# Nanobody swaps against the protein component of ribonuclease P

The surface this nanobody covers combines a hydrophobic patch, where a helix lies against a β-sheet, with an exposed strand and a rim of arginines and lysines. It belongs to the ribonuclease P protein component from Gammaproteobacteria, part of the enzyme that trims precursor tRNAs.

Target sequence: MDLGFGRQYRLLTPAHFKRVFDGATCKASGPGILLLARHNDLEHARLGLVIARKSVRHAVDRNRIKRVARESFRHTRAELGNIDIVVLARKGLGELDSAALHTLYGQLWRRLIKAADKHSSRTTGHP

Starting nanobody: QLQLVESGGGLVQAGGSLRLSCTASGFTYVMGWFRQGPGKEREFVASITLLGIDINYADSVKGRFTISRDNAKNTLYLQMNSLKSEDTAVYYCAAEKPTLSDNDLEVSGFEYWGKGTRVTVSS

A model of the two together, with the target as the first chain:
Amino acid sequence: MDLGFGRQYRLLTPAHFKRVFDGATCKASGPGILLLARHNDLEHARLGLVIARKSVRHAVDRNRIKRVARESFRHTRAELGNIDIVVLARKGLGELDSAALHTLYGQLWRRLIKAADKHSSRTTGHP
Amino acid sequence: QLQLVESGGGLVQAGGSLRLSCTASGFTYVMGWFRQGPGKEREFVASITLLGIDINYADSVKGRFTISRDNAKNTLYLQMNSLKSEDTAVYYCAAEKPTLSDNDLEVSGFEYWGKGTRVTVSS
């Protein structure tokens, strides 16, 4: 199983992010965090991060949040399907340690998978 | 190059209301309003993140001003109610510069600015 995080698994341009912001079809939220997702025309999921200084003041906390997001995504990517995902940090997320972040991301991925499967069943009906 | 164009300024009597608009030519993340009154330094008024979930106001305008945005139109608004003579200023639209490092959209400060729109509150 490929658990890498190559460029193909990343949102890398402002247009990639804007597309998700403008037309997100799935959302999942938790304490200090919002995930937005939109179906893509690729054969895999992609991840983008928005961890603003106004939401998480200290760089060490922002770096921890980003690292755990990427690691958690890598291990869940195959189950996420064909969606582009943006992780938005809000006030309070920086208070979570790595273990709490891993638990939180895991819960949010599962909600996105469930929401995306429900949407795909109703619109495309893939066998 | 991102461009920000303000409109809606004008002359209004104290106690009145105005609505300012700012149209952006492209993608923005955090947008805000600043103002510069006669003989004063530019000061922060309000800011709003892309999805509107994080909003900040200067203490001097809390309860009187409301910031909002319409992302479909790339437009930022400032509804100004209960205007006072001390609100007289040139109002500037501002946007944070997004910088992409890998898949991380970083924002660090307001680097894009409009030319401003004048608001005059008469007593």

Every structure and outcome here was predicted computationally, and none was tested in the lab. Residues are numbered sequentially along each chain, without an antibody numbering scheme. Each candidate was made from, and compared with, the best design up to that point, which I call the working design.

## The hydrophobic patch and the loop along the strand

The first candidate carried L51F, and predicted binding was weaker. Binder Leu51 had rested against target Leu36, but with phenylalanine the nanobody could not be placed reliably. A rigid ring may fit this spot less well than leucine.

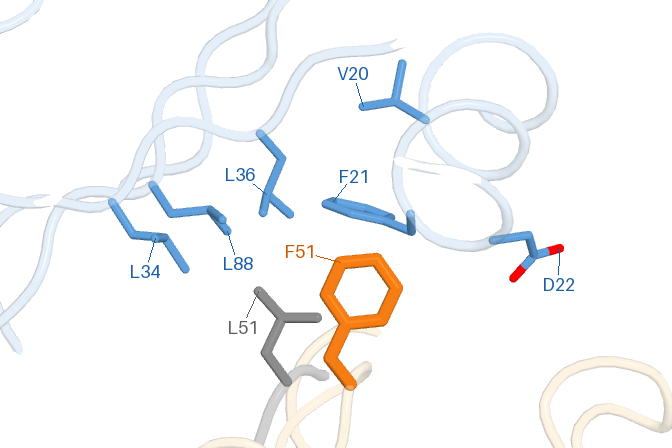
L51F beside target Phe21, Leu34, Leu36 and Leu88, with the old side chain gray, the new one orange and target residues blue. Only one of the repeated predictions is pictured each time, with dashes for its possible hydrogen bonds; only those that persist from model to model count as bonds in the text.

D102I weakened predicted binding too. Binder Asp102 had lain against target Arg10 and formed a salt bridge with it, which isoleucine cannot do. Losing the charge is a plausible cause, though the variant gave no dependable pose to inspect.

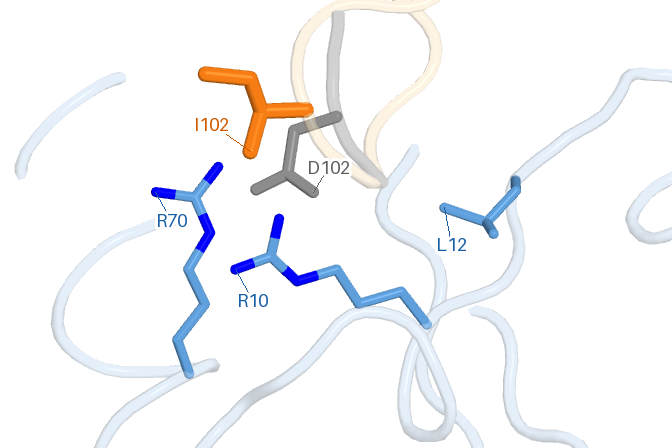
D102I with target Arg10, Leu12 and Arg70.

Next came E96Y/N103G/L105V, for which predicted binding was weaker. Binder Glu96 had paired with target Lys54, Asn103 had hydrogen-bonded to target Leu47, Leu49 and Arg70, and Leu105 had covered target Phe17 and Val50. The new complex was uncertain, and the blame cannot be divided among the swaps.

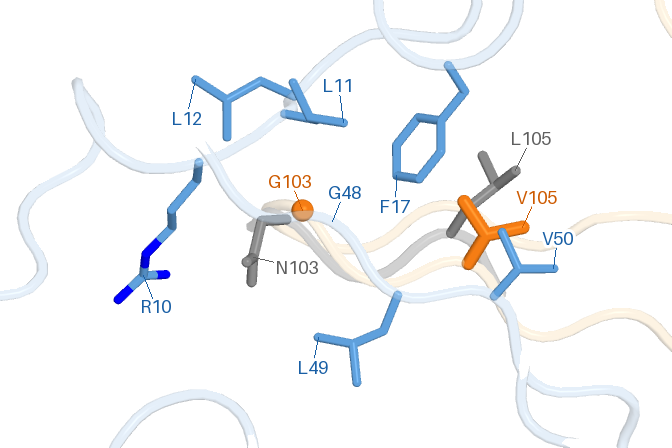
N103G and L105V near target Arg10, Phe17, Leu49 and Val50.

With L51N/I53E/N103S, predicted binding fell. This put a polar side chain where the binder had met target Leu36, added an acid where Ile53 had grazed target Arg90, and shortened the hydrogen-bonding Asn103. No trustworthy pose emerged to show whether the glutamate could reach that arginine.

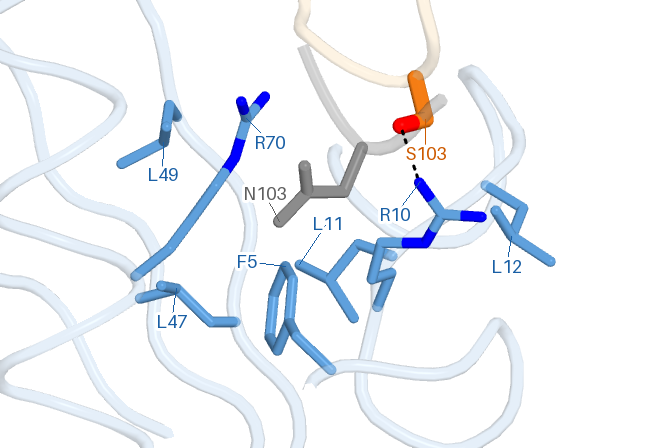
N103S among target Phe5, Arg10, Leu47, Leu49 and Arg70.

F27V/N103L/D104Y also gave weaker predicted binding. Binder Phe27 had leaned on target Lys18 and Phe21, and Asp104 had formed a salt bridge with target Lys66. That ring, that charge and the Asn103 amide all disappeared together, and the placement became too doubtful to interpret.

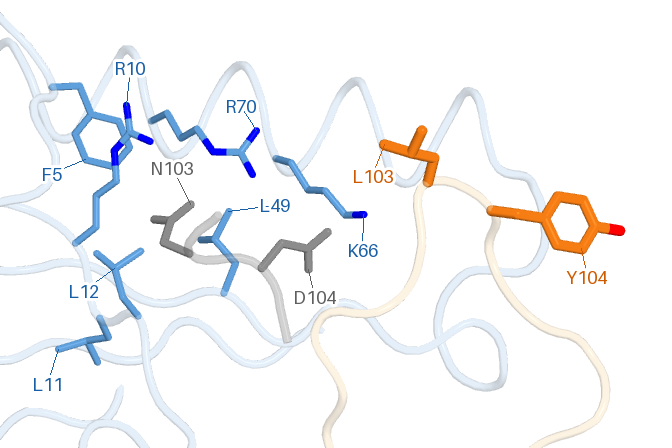
N103L and D104Y laid onto the earlier design's pose, near target Arg10, Leu49, Lys66 and Arg70.

The candidate F27E/I53W/D102W was predicted to bind more weakly, so the starting sequence remained the working design. It removed the ring beside target Phe21 and the acid facing target Arg10, while adding bulk near target Arg90. Any of these could explain why it found no convincing pose.

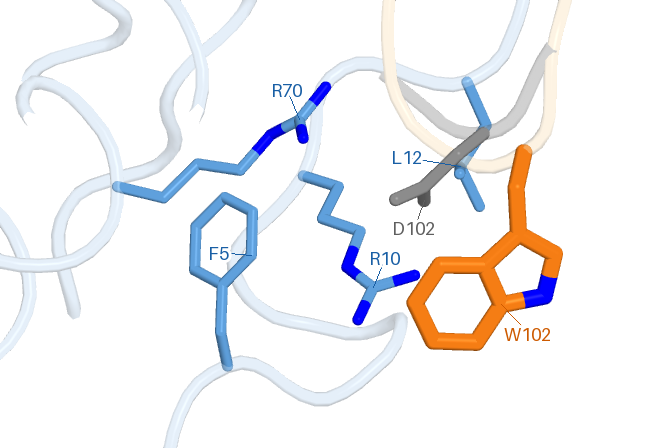
D102W with target Phe5, Arg10, Leu12 and Arg70.

## The basic rim beside the strand

D104T strengthened predicted binding and became the working design. Binder Asp104 had engaged target Lys66. Threonine gave up the salt bridge but still touched that lysine, while settling against target Leu49 and Ile51 and hydrogen-bonding to target Arg70. Its methyl and hydroxyl groups probably suit this partly greasy, partly polar site better than a carboxylate.

Elsewhere, binder Asp54 and Asp102 gained salt bridges to target Arg90 and Arg70 respectively, and binder Asn103 met target Gly48. An existing salt bridge, then, need not be the best use of a position.

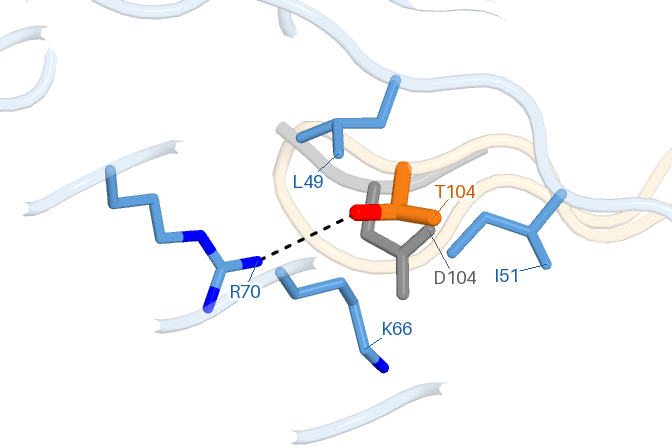
D104T among target Leu49, Ile51, Lys66 and Arg70.

Predicted binding was far weaker for L51T/L100K/E106S. Binder Leu51 had contacted target Leu36, Leu100 had nestled against target Thr13, Pro14 and Phe17, and Glu106 had paired with target Arg53 and Lys66. No reliable arrangement survived. Shedding hydrophobic contact while becoming more positive is likely a poor trade against such a basic surface.

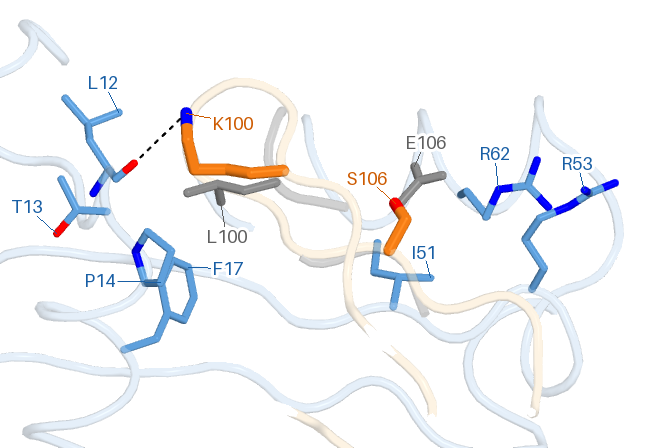
L100K and E106S with target Thr13, Pro14, Phe17, Arg53 and Arg62.

D102I, now tried alongside Thr104, left predicted binding far weaker. In this working design the aspartate had bridged target Arg10 and Arg70, and without it the docking was again uncertain. Both backgrounds suggest that these arginines favor an acidic neighbor over a hydrophobic one.

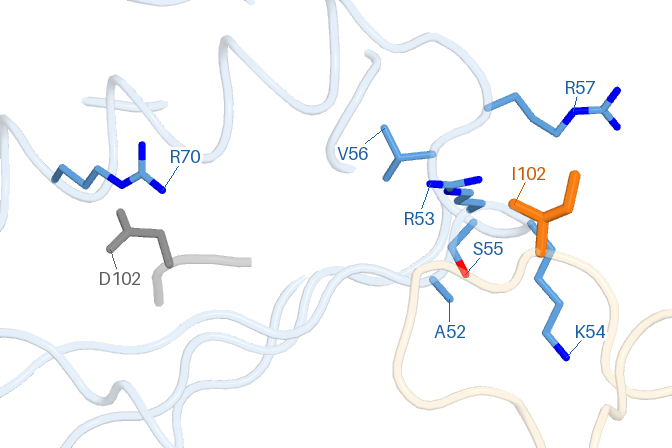
D102I laid onto the earlier design's pose, with target Ala52 through Arg57 and Arg70.

## The helix face and the strand backbone

Y29W left predicted binding about the same and was not kept. Binder Tyr29 had touched target Val50 and Leu88, and tryptophan reached target Phe21 as well. Meanwhile binder Leu51 lost contact with target Leu36, so the gain and loss may have cancelled.

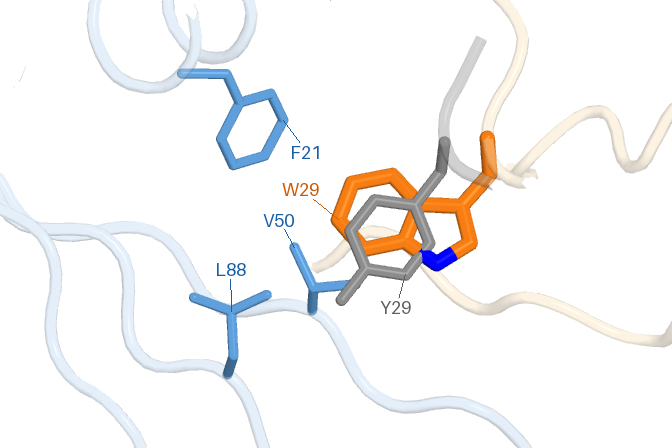
Y29W against target Phe21, Val50 and Leu88.

For V30T/L50I/N103G, predicted binding was stronger, and all three swaps were carried forward. Binder position 30 had no consistent target contact before or after, and Ile50 sat on target Phe21 as leucine had. Gly103 gave up the asparagine's other contacts but retained the backbone hydrogen bond with target Leu49.

Binder Phe27 also reached target Pro14. Binder Asp102 gained a backbone hydrogen bond to target Arg70 and stopped packing against target Arg10, while binder Glu96 lost its salt bridge. Glycine may let the loop settle more comfortably, but no swap was isolated. N103G had also appeared in a candidate with weaker predicted binding, which shows how little a combination says about each member.

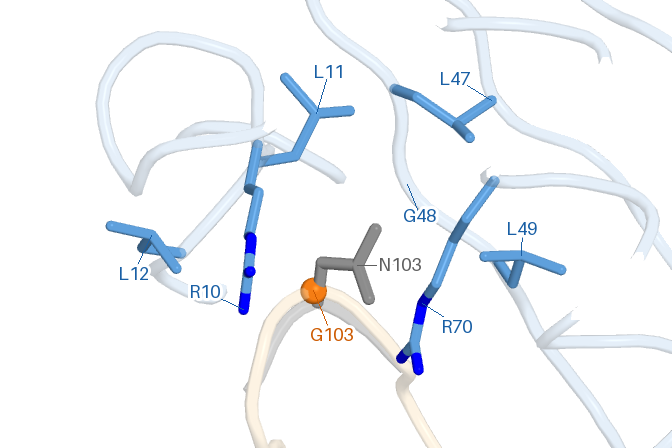
N103G beside target Arg10, Leu47, Gly48, Leu49 and Arg70.

F27K/L100M/D102Y made predicted binding far weaker. Binder Phe27 had covered target Pro14, Lys18 and Phe21, whereas lysine only brushed target Phe21 and Asp22. Met100 lost the leucine's contact with target Pro14, and Tyr102 lay against target Arg10 without a salt bridge. Binder Leu51 also left target Leu36. A new hydrogen bond from binder Asn56 to target Lys91 apparently could not offset so much.

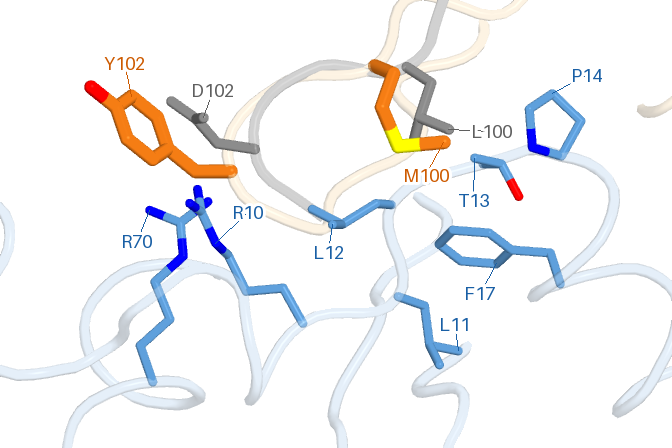
L100M and D102Y near target Arg10, Leu12, Pro14, Phe17 and Arg70.

With E96D, predicted binding was essentially unchanged, and glutamate stayed. Binder Glu96 by now only skimmed target Lys54, and the shorter aspartate made no lasting contact, so there was probably little to lose.

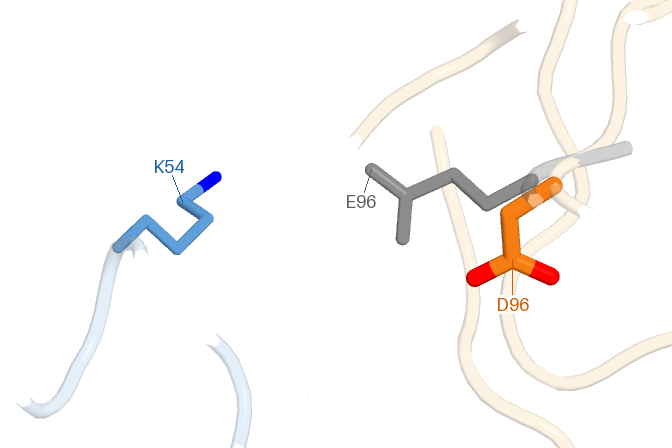
E96D and target Lys54.

L100I gave stronger predicted binding and joined the working design. Both side chains touched target Leu12, Thr13, Pro14 and Phe17, and the only addition was a backbone hydrogen bond between binder Ile53 and target Arg90. The local contacts do not explain the gain, although branching nearer the backbone might improve the fit or steady the loop.

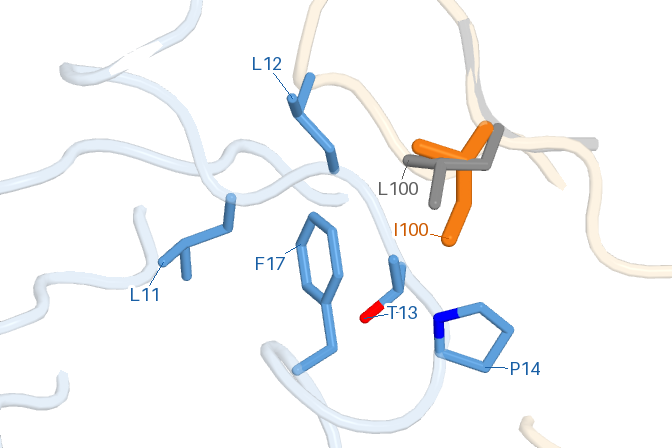
L100I against target Leu12, Thr13, Pro14 and Phe17.

## The sheet face and the end of the strand

After L51Y, predicted binding was weaker. Tyrosine preserved the leucine's contacts with target Phe21 and Leu36 and added target Leu88. However, binder Ile53 lost its hold on target Arg90, and binder Ser108 parted from target Arg53. Together with L51F, this suggests that a ring here disturbs how the nanobody sits, even when it touches more locally.

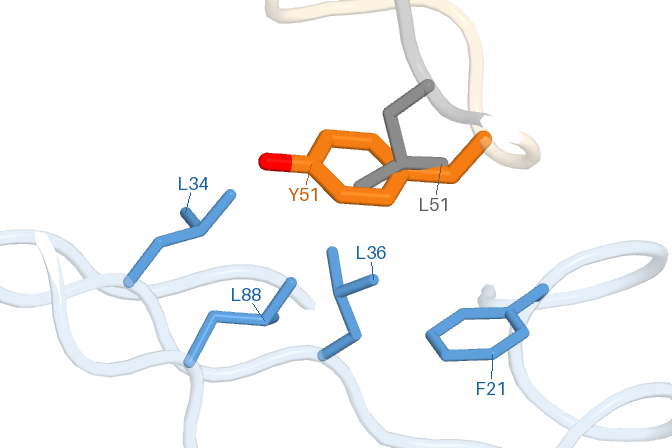
L51Y among target Phe21, Leu34, Leu36 and Leu88.

The swap S108P lowered predicted binding. Serine had rested on target Arg53, while proline made no stable contact. Binder Thr104 and Leu105 lost, respectively, their packing and backbone hydrogen bond with target Ile51, and binder Tyr29 left target Phe21. Proline's constrained backbone probably pulled the loop out of line with the target strand.

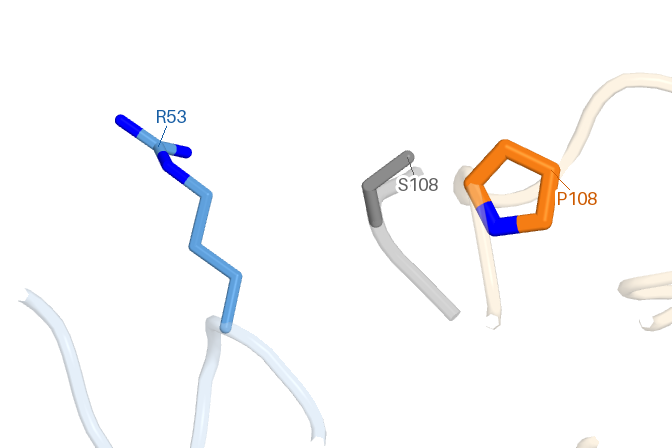
S108P beside target Arg53.

Y29F was predicted to bind more weakly. Either ring touched target Phe21 and Val50. Elsewhere, binder Glu106 gained a salt bridge to target Arg53, and binder Ile53 lost its backbone hydrogen bond to target Arg90. These contacts offer no clear explanation. Since tryptophan had been tolerated earlier, a larger ring or one bearing a polar group may be preferred.

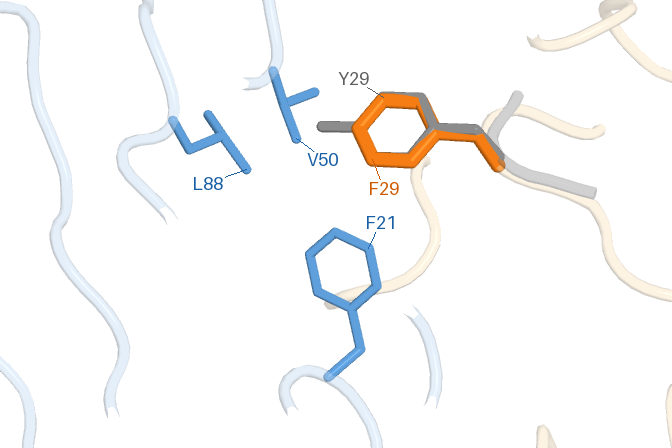
Y29F with target Phe21, Val50 and Leu88.

I100F/L105I/S108T yielded weaker predicted binding and was set aside. Binder Phe100 held target Thr13 and Pro14 but lost target Leu12 and Phe17, whereas Ile105 and Thr108 kept their predecessors' partners. Binder Tyr29, Ile53 and Glu106 picked up target Leu88, Leu34 and Arg53 respectively, and binder Phe27 lost target Lys18. The ring at position 100 is the natural suspect, but it was never tested alone.

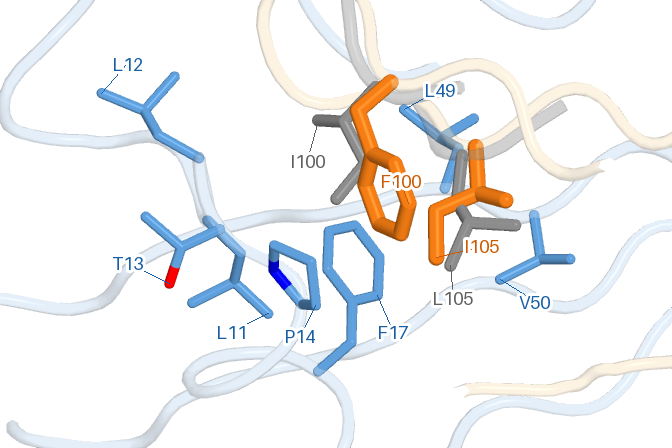
L105I and I100F near target Leu12, Pro14, Phe17, Leu49 and Val50.

## The interface as a whole

The best design was the L100I candidate, which carried V30T/L50I/L100I/N103G/D104T relative to the start. Its predicted binding was far stronger than the starting nanobody's, and its interface was modelled with confidence.

Final nanobody: QLQLVESGGGLVQAGGSLRLSCTASGFTYTMGWFRQGPGKEREFVASITILGIDINYADSVKGRFTISRDNAKNTLYLQMNSLKSEDTAVYYCAAEKPTISDGTLEVSGFEYWGKGTRVTVSS

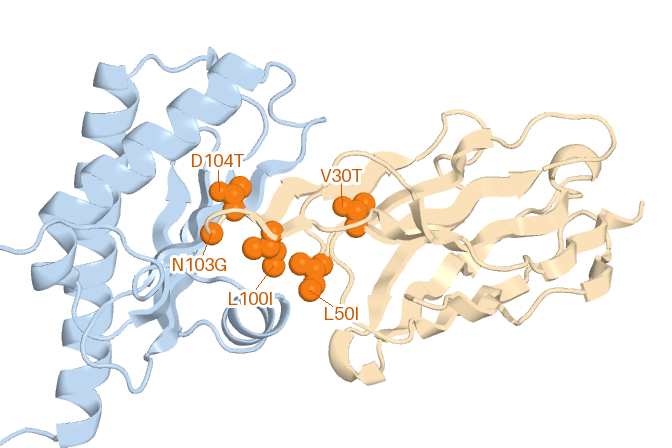
The whole final complex, with the target pale blue, the binder pale orange and side chains that differ from the start as orange spheres.

The predictions favor a binder loop that pairs with the target strand, backbone to backbone. Binder Gly103, Leu105 and Val107 did this along target Leu49, Ile51 and Arg53, with Leu105 also covering target Phe17 and Val50. In this loop, the best-supported choices were isoleucine at 100, against target Leu12 through Pro14 and Phe17, and threonine at 104, which combined packing with a hydrogen bond.

Around target Phe21, the predictions favor hydrophobic cover: binder Phe27, tyrosine or tryptophan at 29, and aliphatic side chains at 50 and 51. The evidence for 27 and 50 came only from contacts and combined swaps. At the basic rim they favor acids, above all binder Asp102 facing target Arg10, with binder Asp54 and Glu106 meeting target Arg90 and Lys66.

They argue against rings at binder position 51 and possibly 100, phenylalanine at 29, loss of the acid at 102, and proline at 108. Lysine in place of the hydrophobic residues at 27 or 100 also looks worth avoiding, although it was only tried in combinations.